# Design review: a minibinder for a HipA N-terminal subdomain 1 domain-containing protein

Target, a HipA N-terminal subdomain 1 domain-containing protein: MQTFKDIETGRFYQFDSEVIADNTGGRYVFRSPFGLLNVPLTLVPASLDDMPVQPLPDPAPVSRYQGREAMRLTPYPKEGRPDWTLFDAFEELLNDPATPAYYRRAWDELLAFEWGSAMLHAAADVLGLTLAQRLDLFSLAATLKA

Starting binder, 69 residues: SYTVEIRDPKTGRVLRTVTAREDGVPIEPSRVRAVRIEWDGNIVTVYVPYIDKNGRRRVLPIVVDLLRQ

Structure prediction before any mutation:
């Protein structure tokens, strides 16, 4: 994707790689296999870093089955444990004496996984999961049906 | 079928997945050309140029409100 910004409106435009951006006439015009695109003449090159972060709703809660199954479907290999999943890693974390004992109780008793759970994010921090990976887990979990 | 993933530019997270449809039927990827995306706050418009069943050039606009399901 090629990223451009309209200097008059501040809006961002992204074009597939097949689109040819040509500024030989002093303005950017855009060609596709279907001909010239009907877009503003005030577009200038921009980077993804220039785009604002969009405010998005937090993921909806998922059931305990959905959350645990998503973790079972997520590879988490370690040296000597190539077949491990995120579920195995979470269980190992819960068995570690340094882990607060209430994590095991919450894990055993909670009927749903909620994005607002401080315990889940703290465990994810220890396991090295990025924010994007945590969001992907909720998205995967939401698709799982028994 | 041709699907488009709308991703958060900063995190790479998939925000929406949309399927391009012609008369309710998913469009085959081979009929799609030069997709573009226009961002206006939480409104994202995906323009899907494609060749229709009669061989004519069409553009399908798909409007997504990232704050609504």
């Amino acid at each position: 994707m090629q990223t451009f910004k309209d200097i008059e409106t501040g809006r961002f435009y992204q074009f597939d790689s097949e689109v040819i951006a040509d500024n030989t006439g002093g303005r950017y015009v855009f060609r596709s296999p279907f001909g010239l695109l009907n877009v503003p003449l005030t577009l200038v090159p921009a980077s993804l870093d220039d785009m604002p972060v969009q405010p998005l709703p937090d993921p909806a809660p998922v059931s305990r089955y959905q959350g645990r199954e998503a973790m079972r479907l997520t590879p988490y290999p370690k040296e000597g444990r190539p077949d491990w999943t995120l579920f195995d890693a979470f269980e190992e974390l819960l068995n570690d004496p340094a882990t607060p004992a209430y994590y095991r109780r919450a894990w055993d008793e909670l009927l749903a996984f909620e994005w607002g759970s401080a315990m889940l994010h703290a465990a994810a921090d220890v396991l090295g999961l990025t924010l994007a990976q945590r969001l992907d887990l909720f998205s995967l979990a939401a698709t799982l049906k028994a | 079928s041709y699907t488009v993933e709308i991703r958060d530019p900063k995190t790479g997270r998939v925000l929406r997945t949309v399927t391009a449809r012609e008369d309710g039927v998913p469009i085959e990827p081979s009929r799609v050309r030069a997709v573009r995306i226009e961002w206006d706050g939480n409104i994202v418009t995906v323009y899907v140029p494609y060749i229709d069943k009669n061989g004519r050039r069409r553009v399908l606009p798909i409007v997504v409100d990232l704050l609504r399901q």

The site centred on the target strand from Arg11 to Phe15. The binder's third strand ran alongside it, with Val35, Ile37 and Trp39 making backbone hydrogen bonds to target Asp16, Gln14 and Phe12, respectively. On one flank, binder side chains gathered around the target's Phe34. On the other, the binder loop carrying Pro9 lay against target Leu48 and Met51.

All structures and binding effects described here were computed, not measured. Each variant was compared with the reference, the best design up to that point.

## 1. Arg33His, Ile37Arg and Pro49Gln

With Arg33His, Ile37Arg and Pro49Gln together, the design was predicted to bind much worse. Binder Arg33 and Pro49 had rested on target Phe34, while Ile37 had touched target Met1 from within the paired strand. The variant had no reliable bound structure, so no single swap could be blamed. The starting design remained the reference.

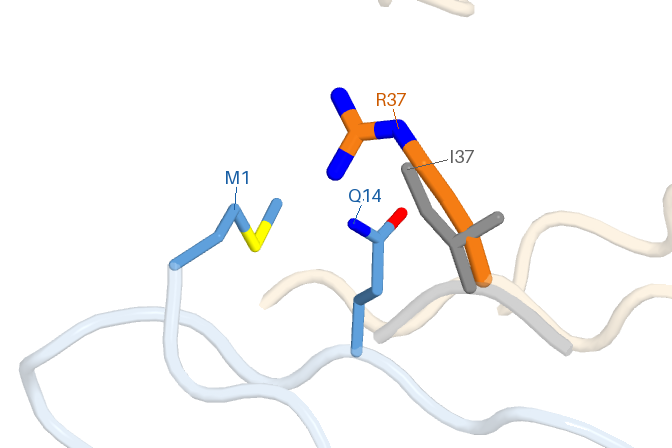
Ile37Arg near target Met1 and Gln14, with the variant overlaid on the earlier pose (old side chain gray, new orange, target residues blue). Throughout, dashed lines are the polar contacts of just the one model drawn; the text follows the consensus of the predictions, so the two can differ.

## 2. Arg36Met

The Arg36Met variant was expected to be a stronger binder. On the third strand, methionine lay against target Phe15 and Val39, just as arginine had. It probably suited this nonpolar patch by offering a long, flexible chain without a charge. Nearby, binder Ala34 gained contact with target Ser32, and binder Glu38 formed a salt bridge with target Arg11. This variant became the reference.

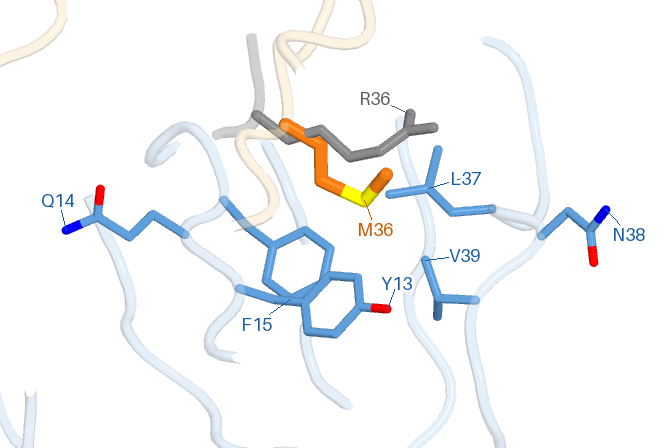
Arg36Met among target Tyr13, Phe15, Leu37 and Val39.

## 3. Ala34Lys

Ala34Lys was predicted to bind far worse and was dropped. The small alanine on the third strand had sat against target Ser32. Lysine may have been too large for that space, although no dependable pose emerged to confirm this.

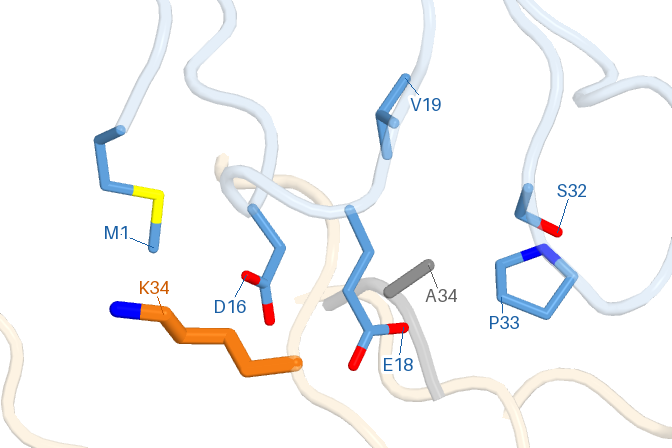
Ala34Lys overlaid on the earlier pose, near target Asp16, Glu18 and Ser32.

## 4. Val35Leu, Met36Asn and Asp40Ala

Combining Val35Leu, Met36Asn and Asp40Ala gave what was expected to be a much weaker binder. Binder Leu35 kept the backbone bond to target Asp16 and added contacts with Ser32 and Phe34. The shorter, polar Asn36 touched target Phe15 and Leu37 but no longer Val39, and Ala40 could not keep the salt bridge to target Arg11. Either loss might have mattered, but neither was isolated. None of these swaps was kept.

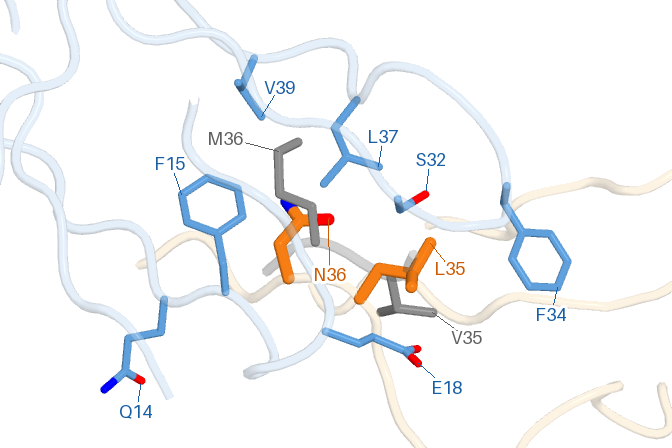
Val35Leu and Met36Asn near target Phe15, Ser32, Phe34, Leu37 and Val39.

## 5. Thr11Ser

Thr11Ser left predicted binding about the same. Threonine in this binder loop had leaned on target Leu131, whereas serine, a methyl group smaller, only grazed Ala132. The contact with that helix seemed dispensable, and the reference stood.

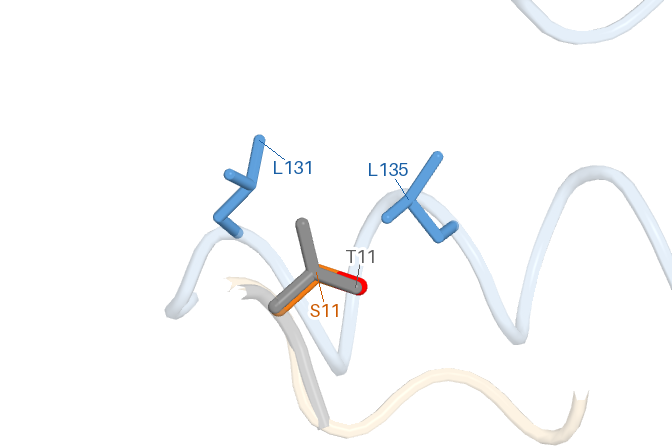
Thr11Ser beside target Leu131 and Leu135.

## 6. Thr11Asn, Arg21Glu and Asn54Asp

A variant carrying Thr11Asn, Arg21Glu and Asn54Asp was predicted to bind better. Binder Asn11 gave up the contact with target Leu131, and binder loop positions 21 and 54 had no lasting target contact before or after. Binder Arg13 also lost a hydrogen bond to target Ser139. The contacts did not explain the gain, though the more negative charge or altered loop preferences might have contributed. All three swaps entered the reference.

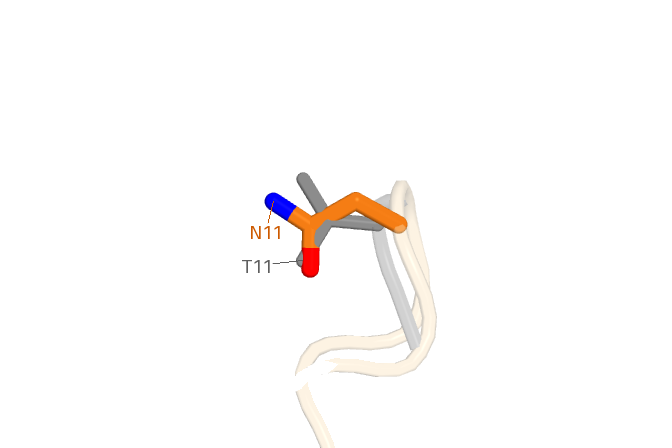
Thr11Asn, with the old binder overlaid on the new pose and no target residue close enough to draw.

## 7. Tyr50Arg

After Tyr50Arg, the design was expected to bind about as well as before. Tyrosine on the fourth strand had only brushed target Phe34, and arginine made no stable contact. Binder Arg33 and Ile51 came away from Phe34 while binder Val35 moved against it, so the changes may have offset one another. Tyr50 stayed.

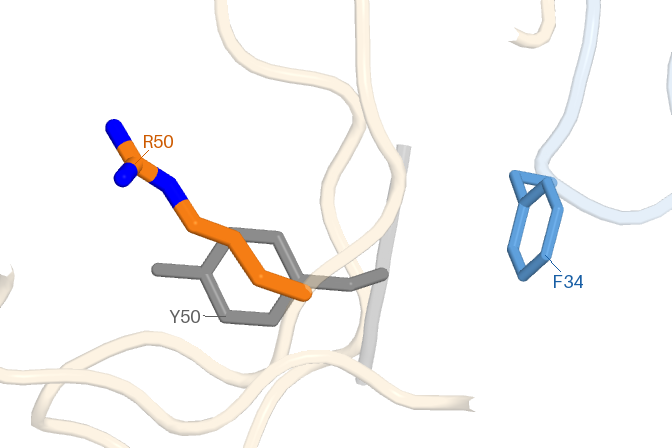
Tyr50Arg near target Phe34.

## 8. Arg57Tyr

A far weaker binder was expected from Arg57Tyr. Arginine on the fifth strand had both lain against target Phe34 and hydrogen-bonded to its backbone. Tyrosine kept the packing but lost the bond, suggesting that a rigid ring could not replace arginine's reach and charged, hydrogen-donating tip. Arg57 was retained.

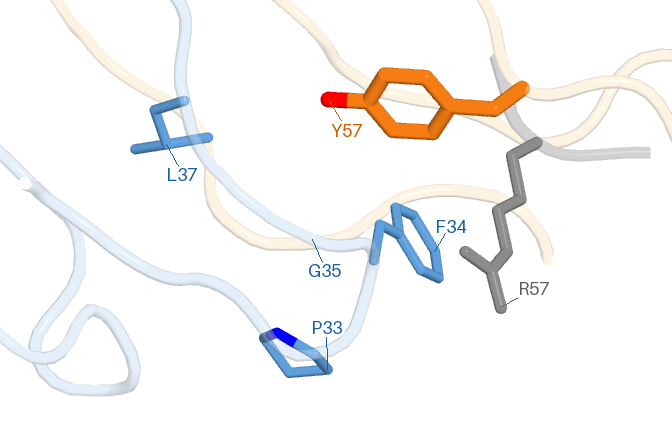
Arg57Tyr beside target Pro33, Phe34, Gly35 and Leu37.

## 9. Glu38Ile

Glu38Ile made little difference to predicted binding. On the third strand, glutamate had formed a salt bridge with target Arg11 and had both hydrogen-bonded to and rested on target Tyr13. Isoleucine kept only the packing on Tyr13. The polar bonds perhaps added little because water competed for them. The reference kept Glu38.

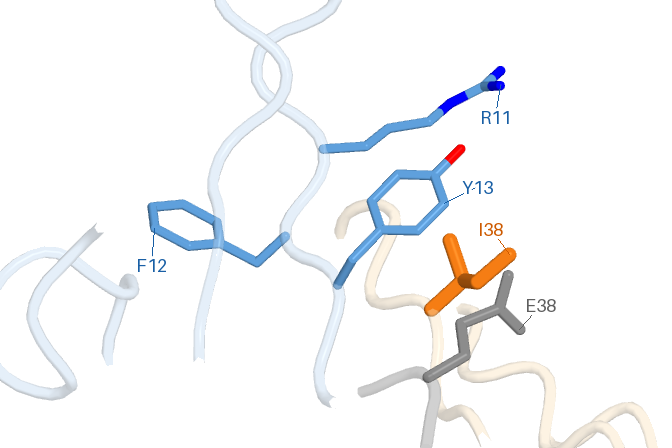
Glu38Ile beside target Arg11, Phe12 and Tyr13.

## 10. Ile37Val

Predicted binding was essentially unchanged by Ile37Val. The shorter side chain lost contact with target Met1, but the backbone bond to target Gln14 survived. Both residues are β-branched and favor strands, so supporting the pairing probably mattered more than reaching Met1. The swap was not adopted.

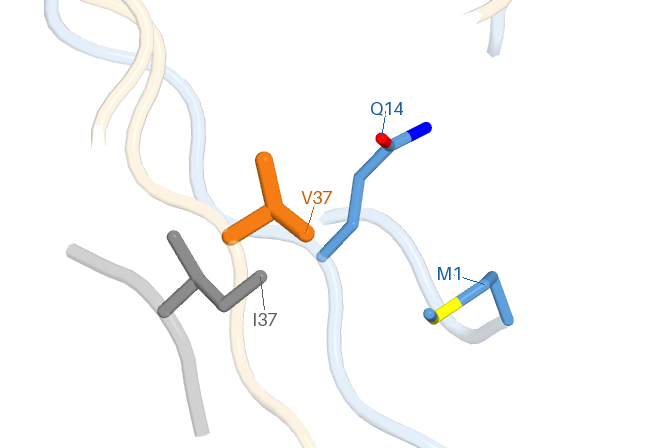
Ile37Val near target Met1 and Gln14.

## 11. Trp39Leu

With Trp39Leu, the design was predicted to bind much worse. Besides its backbone pairing, the binder's tryptophan had contacted target Phe12, Gln14, Met51 and Gln54 and hydrogen-bonded to Gln14. The variant could not be placed reliably on the target. Leucine lacks both the broad ring and its NH donor, and probably could not span the strand and adjoining loop. Trp39 stayed.

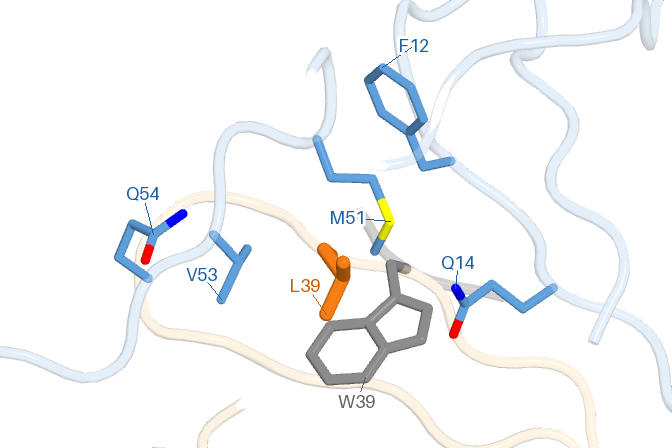
Trp39Leu overlaid on the earlier pose, among target Phe12, Gln14, Met51 and Gln54.

## 12. Pro9Met

The Pro9Met variant was expected to be a much weaker binder. Methionine kept proline's contacts with target Leu48 and Met51 and also reached Gln14, so lost contacts did not account for the result. Proline may have held the binder loop in shape, or its compact ring may have fitted better. It was retained.

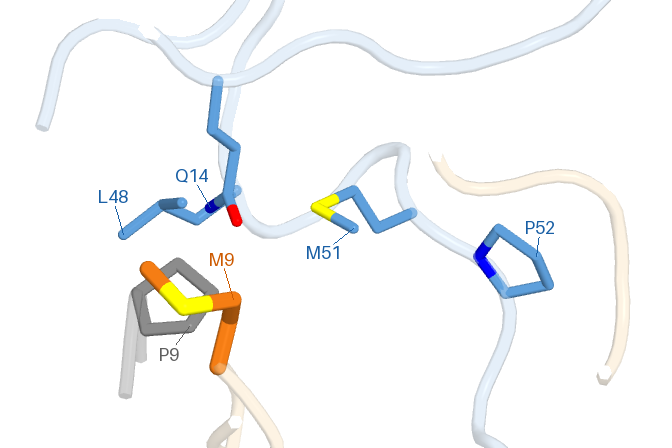
Pro9Met near target Gln14, Leu48, Met51 and Pro52.

## 13. Pro49Gln

On its own, Pro49Gln was predicted to bind better. Glutamine on the fourth strand preserved the contact with target Phe34 and added a hydrogen bond to target Ser32, which proline's side chain could not make. Binder Val35 gained a further bond to target Asp16, while binder Ala34 lost its backbone bond to target Glu18.

The amide plausibly suited this mix of aromatic and polar surface, and the variant became the reference. The result also pointed to Arg33His or Ile37Arg as the problem in variant 1, although the surrounding sequence had since changed.

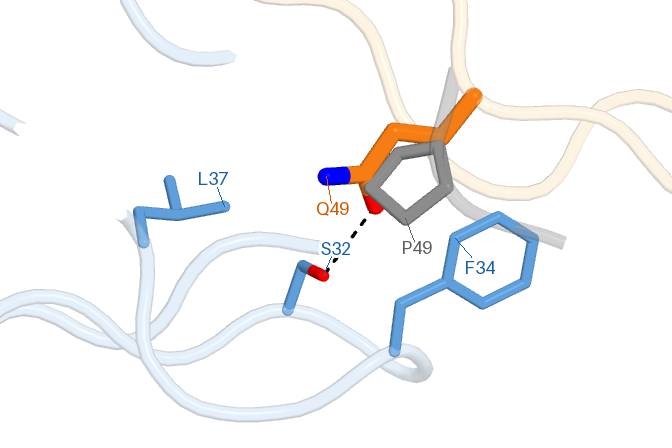
Pro49Gln beside target Ser32, Phe34 and Leu37.

## 14. Asn42His

Asn42His was predicted to bind about as well as the reference and was set aside. Asparagine in this binder loop had rested on target Pro55, whereas histidine only skimmed Gln54 and Pro55. Close packing at this edge appeared to count for little.

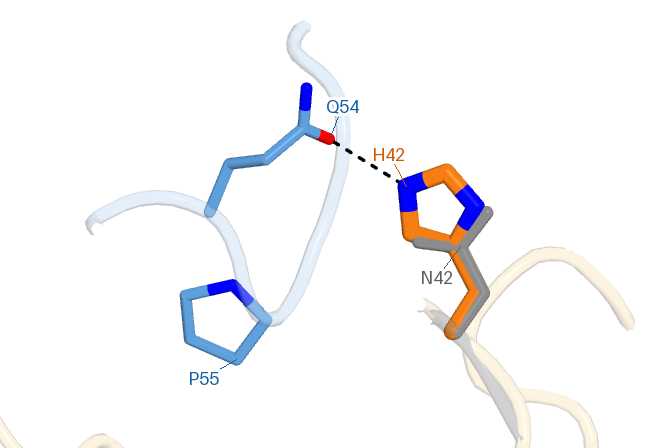
Asn42His near target Gln54 and Pro55, with the old binder overlaid on the new pose.

## 15. Met36Leu

Met36Leu produced what was expected to be a far weaker binder. Leucine still touched target Phe15, but contacted Tyr13 instead of Val39. Hydrophobicity alone was apparently not enough. Unbranched arginine and methionine had both reached Val39, while the shorter, branched asparagine and leucine had not, suggesting that reach and shape mattered. Met36 stayed.

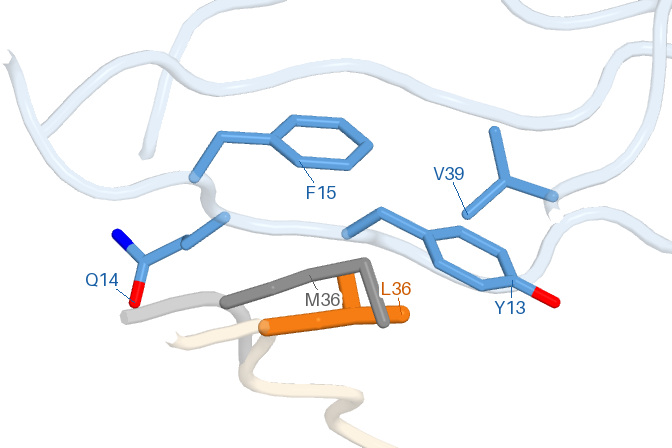
Met36Leu among target Tyr13, Phe15 and Val39.

## 16. Arg13Gln

No real change in binding was predicted for Arg13Gln. The binder's loop arginine had lain against target Leu135, and glutamine found no consistent partner. As with Thr11Ser, contact with this helix seemed optional. The reference was unchanged.

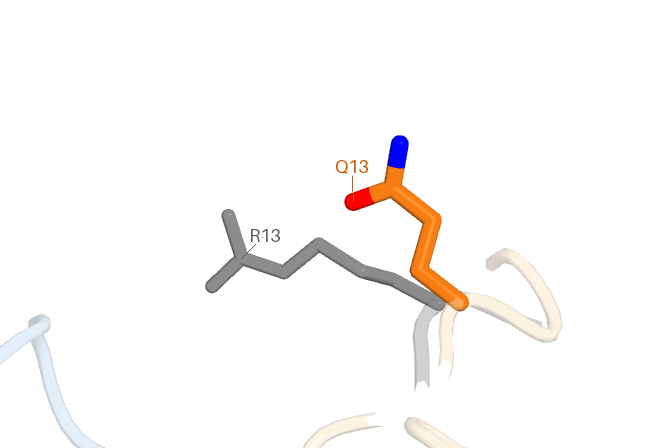
Arg13Gln, with the old binder overlaid on the new pose and no target residue near enough to show.

## The final design

The best design was variant 13, carrying Thr11Asn, Arg21Glu, Arg36Met, Pro49Gln and Asn54Asp. It was predicted to bind far better than the starting design, with a confidently modelled interface.

Final binder: SYTVEIRDPKNGRVLRTVTAEEDGVPIEPSRVRAVMIEWDGNIVTVYVQYIDKDGRRRVLPIVVDLLRQ

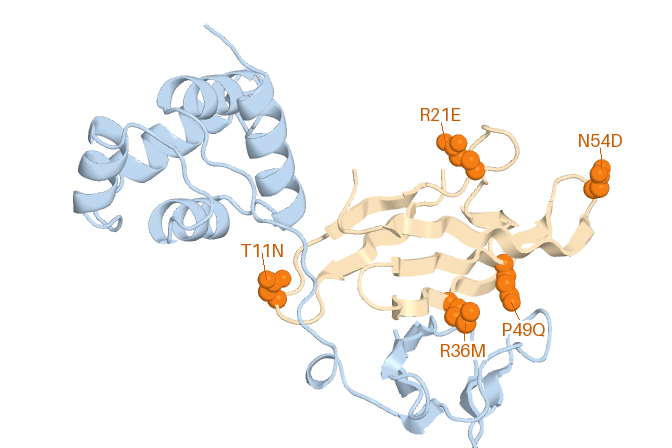
The final complex, with the target pale blue, the binder pale orange and side chains that differ from the start as orange spheres.

## What this target wants

The predictions favored a binder strand paired with target Phe12, Gln14 and Asp16. Along that strand, they favored tryptophan at 39 to span target Phe12 and Met51, and a long, unbranched, uncharged methionine at 36 to reach target Phe15 and Val39. Binder position 37 accepted either isoleucine or valine.

Around target Phe34, they favored binder Gln49, which also bonded to target Ser32, and binder Arg57, although its bond to the Phe34 backbone was not evident in the final model. Proline was preferred at binder position 9, against target Leu48 and Met51. Binder Asn11, Glu21 and Asp54 were supported only as a group, and binder positions 13, 38, 42 and 50 tolerated the swaps tried.

The swaps to avoid, on these predictions, were leucine at binder position 36 or 39, lysine at 34, methionine at 9 and tyrosine at 57.